Interviewer: The target is bacterial ammonia monooxygenase, possibly just one domain of it, and the binder is a nanobody.

Target sequence: MPKFSAVELSKIEDRKGMAFQCPGCGCAHFVQINPKFSPCWQFNGDVERPTVSPSILVKTRWADEHKVCHSFVKDGQIQFLGDCTHALAGKTVEIPDWED

Starting nanobody: DVQLVESGGGLVQPGGSLRLSCAASGFTFKRYLMGWFRQAPGKEREFIGAITYYKGLRFYAVSVKGRFTISRDNSKNTLYLQMNSLRPEDTAVYYCAAGLHGADSEENEMYWGQGTLVTVSS

Backbone model:
């Protein structure tokens, strides 16, 4: 079952990404993978065992408190760094299957 | 085309209840963090609450916690806001929002509805 799903961010600008369900935040995150745009992540092309580089930093501004999700994704696993504001900070877990 | 259409606003007395709905189309509803914001006249847009797709985690602003309940029906692509114990300070235009959170970005992909007016007055 794939863990990453392709997402078209903008048809006009040809912005494309790979989305996944973040087990720490409970919502989807994406990385931009078209090298014409910045920033751009390298992706190994494996949607079932994804590896991307460099690290993924997501900051959300939807809540009263600032939330940080900072991770590395390698071989289908997500390693959360200690500065994450969620319960999986410092832990490595499997990325959930993308059920779509 | 991404579309978010709010409904259910109106005039209600203090202490009353309203249920807002947000019909979503033109995108994969499951990928997005769905939420509600409001804007009172002369004030900045204020976060109300959000709900995740994965595990259905709910987040609320302190000002509404315990009074408002956010939910989603993924089979109908619909987001709901149940508002109880309404107060005059809850008077605002309420906006549905959908966000997809990008890495290394301060500006996420955000889509907004047109808003629905809620007036709480005796």
């Amino acid at each position: 079952m794939p863990k990453f799903s392709a997402v078209e961010l903008s048809k006009i600008e040809d912005r494309k990404g790979m989305a996944f369900q973040c087990p720490g935040c409970g919502c989807a995150h994406f990385v931009q993978i078209n090298p014409k745009f910045s920033p751009c992540w390298q992706f190994n092309g494996d949607v079932e065992r994804p590896t991307v580089s460099p690290s993924i930093l997501v900051k959300t501004r939807w809540a009263d408190e600032h939330k940080v999700c900072h991770s590395f994704v390698k071989d289908g696993q997500i390693q959360f760094l200690g500065d994450c504001t969620h319960a999986l900070a410092g832990k490595t877990v499997e990325i959930p299957d993308w059920e779509d | 085309d991404v579309q978010l259409v709010e409904s259910g606003g109106g005039l209600v007395q203090p202490g009353g209840s309203l249920r807002l709905s947000c019909a979503a189309s033109g995108f994969t509803f499951k990928r997005y963090l769905m939420g509600w914001f409001r804007q009172a006249p002369g004030k900045e847009r204020e976060f109300i609450g959000a709900i995740t797709y994965y595990k259905g985690l709910r987040f609320y602003a302190v000002s509404v916690k315990g009074r408002f309940t956010i939910s989603r029906d993924n089979s109908k692509n619909t987001l709901y806001l149940q508002m109880n114990s309404l107060r005059p300070e809850d008077t605002a235009v309420y906006y549905c929002a959908a966000g997809l959170h990008g890495a290394d970005s301060e500006e996420n992909e955000m889509y907004w509805g047109q808003g629905t007016l809620v007036t709480v007055s005796s």

What is the site like?

Designer: It is a patch of strands and loops. Every structure and outcome here comes from computation rather than measurement. With each chain numbered sequentially, not by an antibody scheme, target Trp62 sits among binder framework and CDR side chains. CDR1 reaches target Trp98, CDR2 covers target Gly26, and CDR3 makes backbone hydrogen bonds with target Phe30 and Leu57.

Interviewer: Each round is compared with the best design so far, the incumbent. How does G99I+A103S fare?

Designer: It scores below the start. In CDR3, Gly99 grazes target Trp62, while Ala103 bonds to the backbone of target Phe30 and rests against target Trp41. The variant cannot be placed reliably, so contacts offer no explanation.

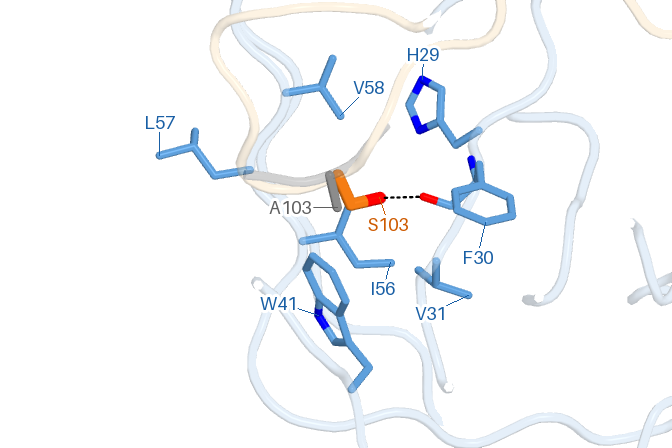
A103S near target Phe30 and Trp41, with the old side chain gray, the new one orange and target residues blue. Only one of the repeated predictions is pictured each time, with dashes for its possible hydrogen bonds; the text goes by what most predictions agree on, which may be fewer bonds.

Interviewer: What about G102N?

Designer: The score is essentially unchanged, so the start stays. Like the glycine, this CDR3 asparagine only skims the target. Binder Arg31 rearranges its hydrogen bonds and binder Thr52 loses one, with no net benefit.

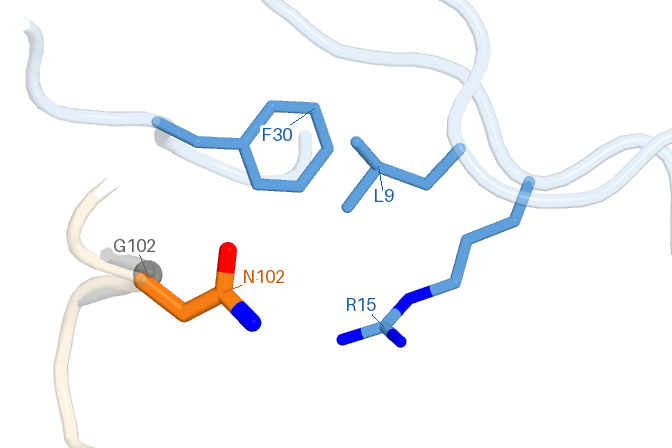
G102N beside target Leu9, Arg15 and Phe30.

Interviewer: And G35A+N108R?

Designer: The pair is computed to be neutral and is not kept. Gly35 in CDR1 brushes target Trp62, and Asn108 in CDR3 brushes target Lys59. Neither replacement holds a contact, which suggests both positions are peripheral.

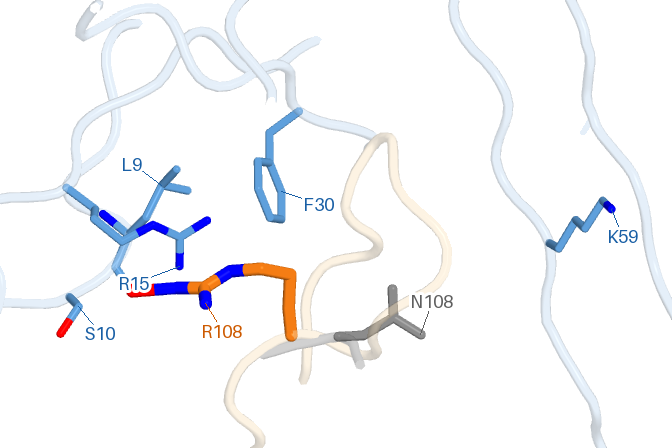
N108R with target Arg15 and Lys59.

Interviewer: What does Y54T+E107D do?

Designer: It is predicted to destabilize the complex, and its placement is uncertain. Tyr54 in CDR2 lies against target Pro23, Gly26 and Pro96, whereas Glu107 in CDR3 has no lasting contact. Aromatic rings stack well on prolines, so losing the ring is the likelier cause, though the edits are not separated.

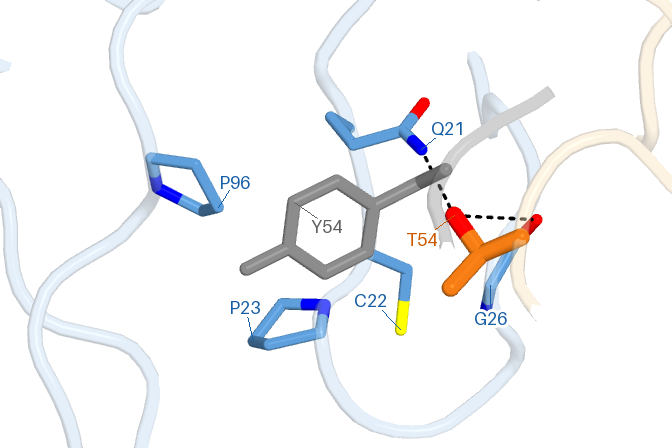
Y54T among target Pro23, Gly26 and Pro96.

Interviewer: How does R31L+L57Y compare?

Designer: The modelled interface improves greatly, and this becomes the incumbent. In CDR1, Arg31 has hydrogen bonds to target Ser5 and Ala6 and a salt bridge to target Asp100. Leucine gives these up, keeps target Trp98 and adds target Val7. In CDR2, Tyr57 settles onto target Cys25 and Gly26, which the leucine hardly reaches. Burying nonpolar surface may be worth more than those polar links, but neither edit can take sole credit.

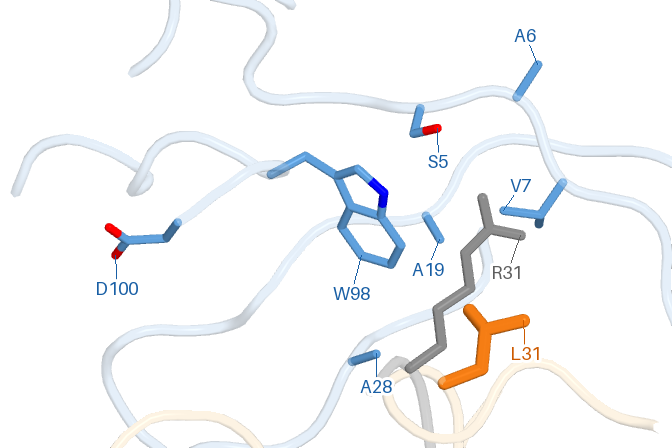
R31L with target Ser5, Val7, Trp98 and Asp100.

Interviewer: On that background, what comes of Y54A+Y111F?

Designer: It is far inferior by the score. Binder Ala54 loses the tyrosine's packing and its backbone bond to target Gly26. In CDR3, Phe111 drops the contact Tyr111 has with target Lys11. This again suggests that the CDR2 ring matters, although both losses may contribute.

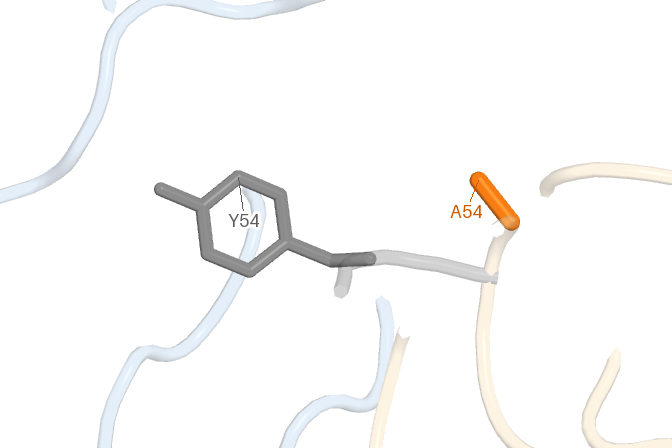
Y54A, with the old binder laid onto the new pose and no target residue close enough to draw.

Interviewer: Where does H101L+E109V land?

Designer: About level with the incumbent, which stays. In CDR3, Leu101 keeps the backbone bond to target Phe30 and contact with target Val58, trading a hydrogen bond to target Thr60 for packing against target Cys27. Binder Val109 loses the glutamate's hold on target Lys11. Gains and losses may cancel.

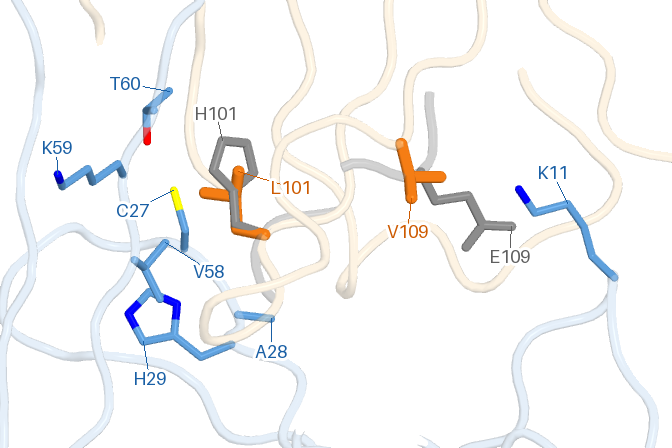
H101L+E109V with target Lys11, Cys27, Val58 and Thr60.

Interviewer: What happens with T52N+L100M?

Designer: The modelled interface deteriorates sharply. Asn52 in CDR2 gains a hydrogen bond to target Gly26, but Met100 in CDR3 keeps only target Leu9, losing target Phe30. Binder Lys30 also loses two hydrogen bonds, and binder Ala50 leaves target Trp62. The local gain seems to come with a poorer overall fit.

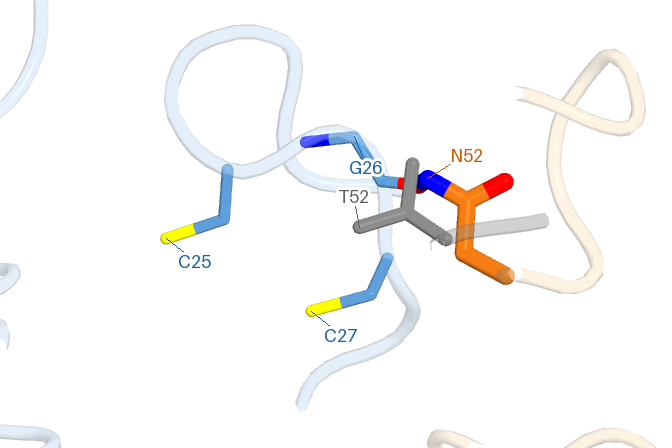
T52N beside target Cys25, Gly26 and Cys27.

Interviewer: And L33I alone?

Designer: That edit is computed to be unfavorable. Leu33 in CDR1 spans target Cys27 and Trp62. Isoleucine retains only the tryptophan, and binder Leu100 slips off target Phe30. The two side chains are equal in size, so branching nearer the backbone probably fits less well.

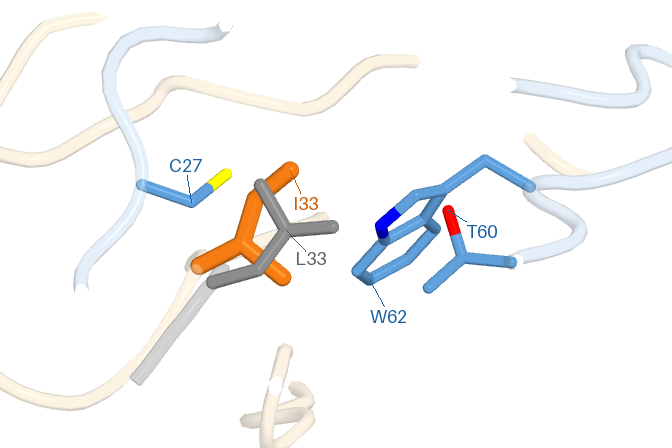
L33I with target Cys27, Thr60 and Trp62.

Interviewer: How about K30D?

Designer: It scores below the incumbent. Lys30 in CDR1 forms a salt bridge with target Glu99 and a hydrogen bond to the backbone of target Trp98. Aspartate still touches the tryptophan but loses both bonds, and the target's acidic tail plausibly repels it.

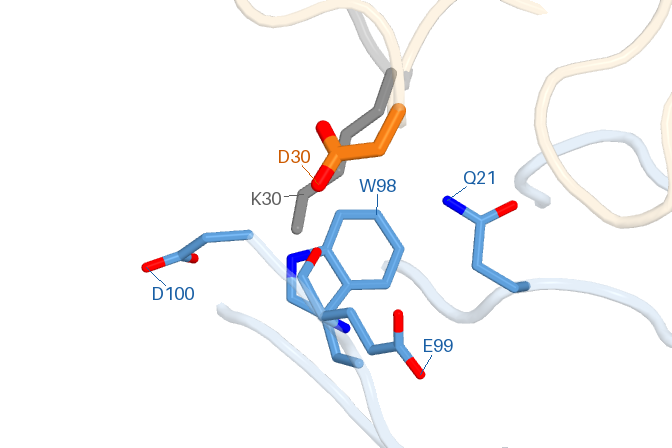
K30D near target Trp98, Glu99 and Asp100.

Interviewer: What is the result for K30V+G99F?

Designer: It is predicted to destabilize the complex substantially. Binder Val30 stays against target Trp98 but has none of the lysine's polar bonds. Binder Phe99 now presses on target Trp62, while binder Met110 loses that residue and binder Leu100 loses target Phe30. The ring may crowd CDR3, though its share of the cost is unknown.

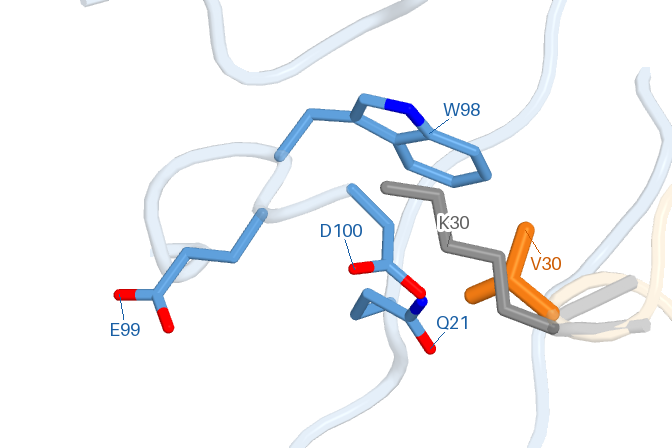
K30V near target Gln21, Trp98 and Glu99.

Interviewer: And for A50I+A98S?

Designer: By the score, it is inferior. Ile50 in CDR2 meets target Trp62 as alanine does, and Ser98 in CDR3 loses a faint contact with it. Binder Leu100 and Met110 shed the same contacts as in the previous round, perhaps because added bulk shifts the loop.

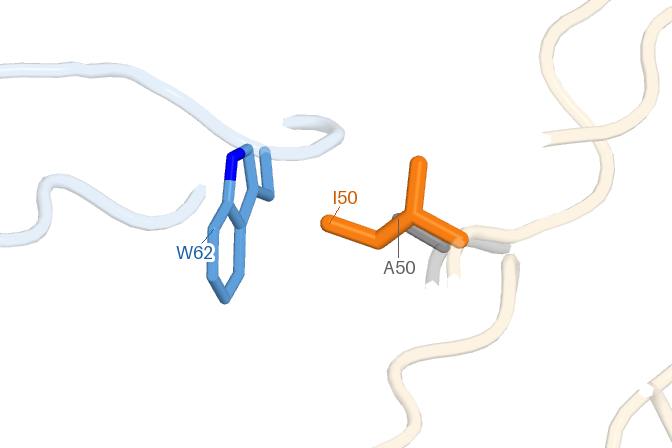
A50I beside target Trp62.

Interviewer: What does H101Q bring?

Designer: It scores above the incumbent and is carried forward. Binder Gln101 keeps a hydrogen bond to target Thr60, exchanges the backbone bond with target Phe30 for one to target His29, and packs against target Cys27 instead of Val58 and Thr60. A flexible polar side chain may suit this spot, since it reaches the cysteine, as leucine does, without sacrificing the threonine bond.

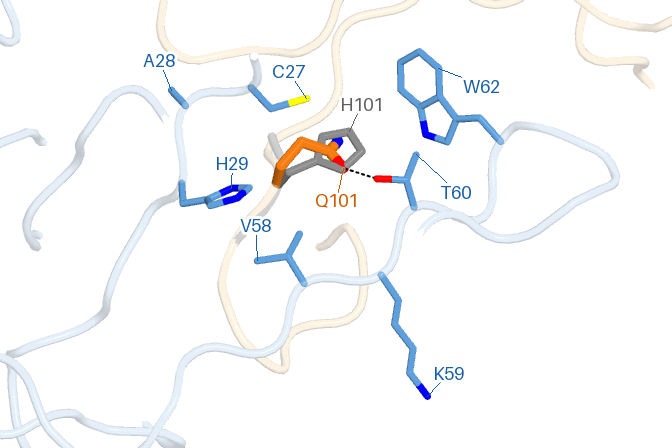
H101Q with target Cys27, His29 and Thr60.

Interviewer: How does Y53T do?

Designer: The modelled interface deteriorates. Tyr53 in CDR2 leans on target Gln21, while threonine instead bonds to the backbone of target Gly26 and Ala28. Binder Lys30 switches its salt bridge from target Glu99 to Asp100 and loses its bond to target Trp98, and binder Leu33 leaves target Cys27. The new hydrogen bonds apparently fail to repay the lost packing.

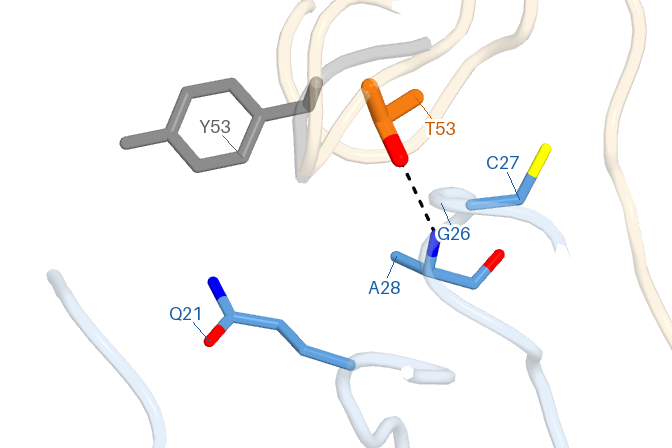
Y53T with target Gln21, Gly26 and Ala28.

Interviewer: What about G99L+G102L?

Designer: The pair is predicted to stabilize the complex and becomes the incumbent. Both CDR3 glycines hardly meet the target, whereas binder Leu99 packs against target Trp62 and binder Leu102 against target Leu9 and Phe30. Binder Leu100 and Gln101 give up some contacts, but filling nonpolar space probably outweighs that. Isoleucine and phenylalanine at binder position 99 come with different partner edits, so a preference for leucine is tentative.

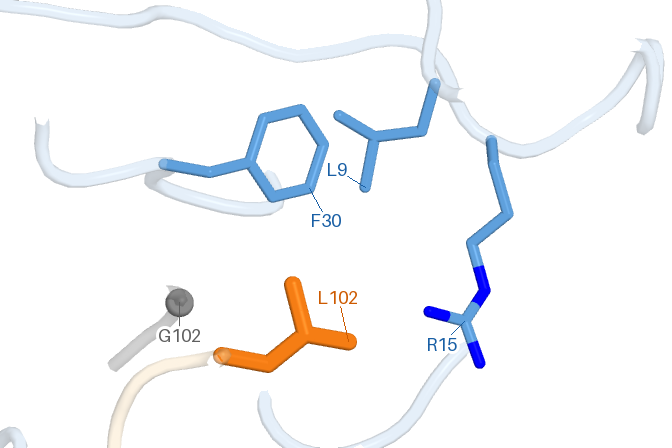
G102L beside target Leu9, Arg15 and Phe30.

Interviewer: And Y53K+A103M?

Designer: It is computed to be strongly unfavorable. Binder Lys53 replaces ring packing with hydrogen bonds to target Gln21 and Asp100. Binder Met103 extends beyond alanine's contact with target Trp41 to target residues including Phe20, Val31 and Ile56. Yet binder Lys30 loses its hydrogen bonds and binder Leu102 loses target Phe30. Methionine may act as a wedge, or the missing tyrosine may be responsible.

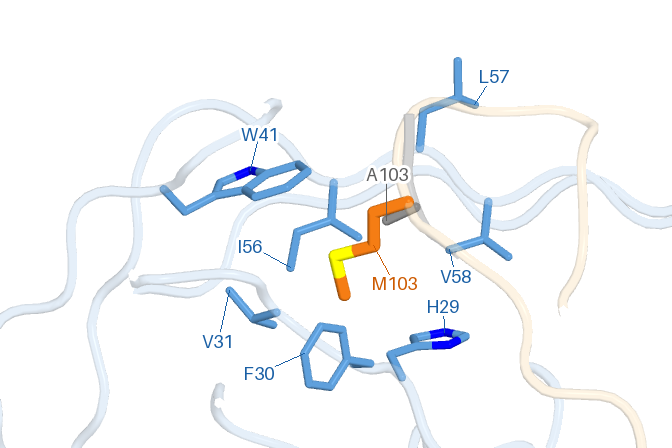
A103M among target Phe30, Val31, Trp41 and Ile56.

Interviewer: Which design is best overall?

Designer: The one carrying R31L+L57Y+G99L+H101Q+G102L. It scores far above the start, and its interface is predicted with confidence.

Its sequence: DVQLVESGGGLVQPGGSLRLSCAASGFTFKLYLMGWFRQAPGKEREFIGAITYYKGYRFYAVSVKGRFTISRDNSKNTLYLQMNSLRPEDTAVYYCAALLQLADSEENEMYWGQGTLVTVSS

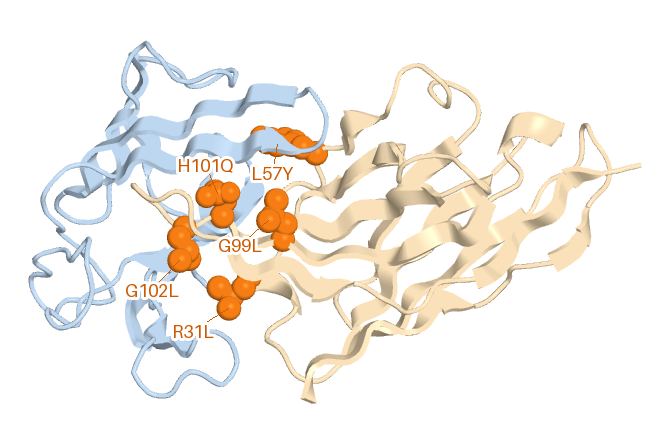
The whole final complex, with the target pale blue, the binder pale orange and side chains that differ from the start as orange spheres.

Interviewer: So what does this target want from a binder?

Designer: The predictions favor well-fitted nonpolar packing. Target Trp62 is surrounded by binder Leu33, Phe37, Phe47, Ala50, Leu99 and Met110. In CDR1, they favor a positive Lys30 facing the acidic tail and a hydrophobic Leu31 beside it. In CDR2, tyrosines at 53, 54 and 57 cover the target between Gln21 and Gly26. In CDR3, they favor glutamine at 101, leucine at 102 and probably a small residue at 103, with Asp104 bonded to the backbone of target Leu57. Several of these preferences rest on paired edits.

They disfavor a negative charge at binder position 30, isoleucine at 33, removal of the rings at 53 and 54, and possibly extra bulk at 50 or 103. Above all, they discourage gaining a local contact at the expense of packing and hydrogen bonds elsewhere in the interface.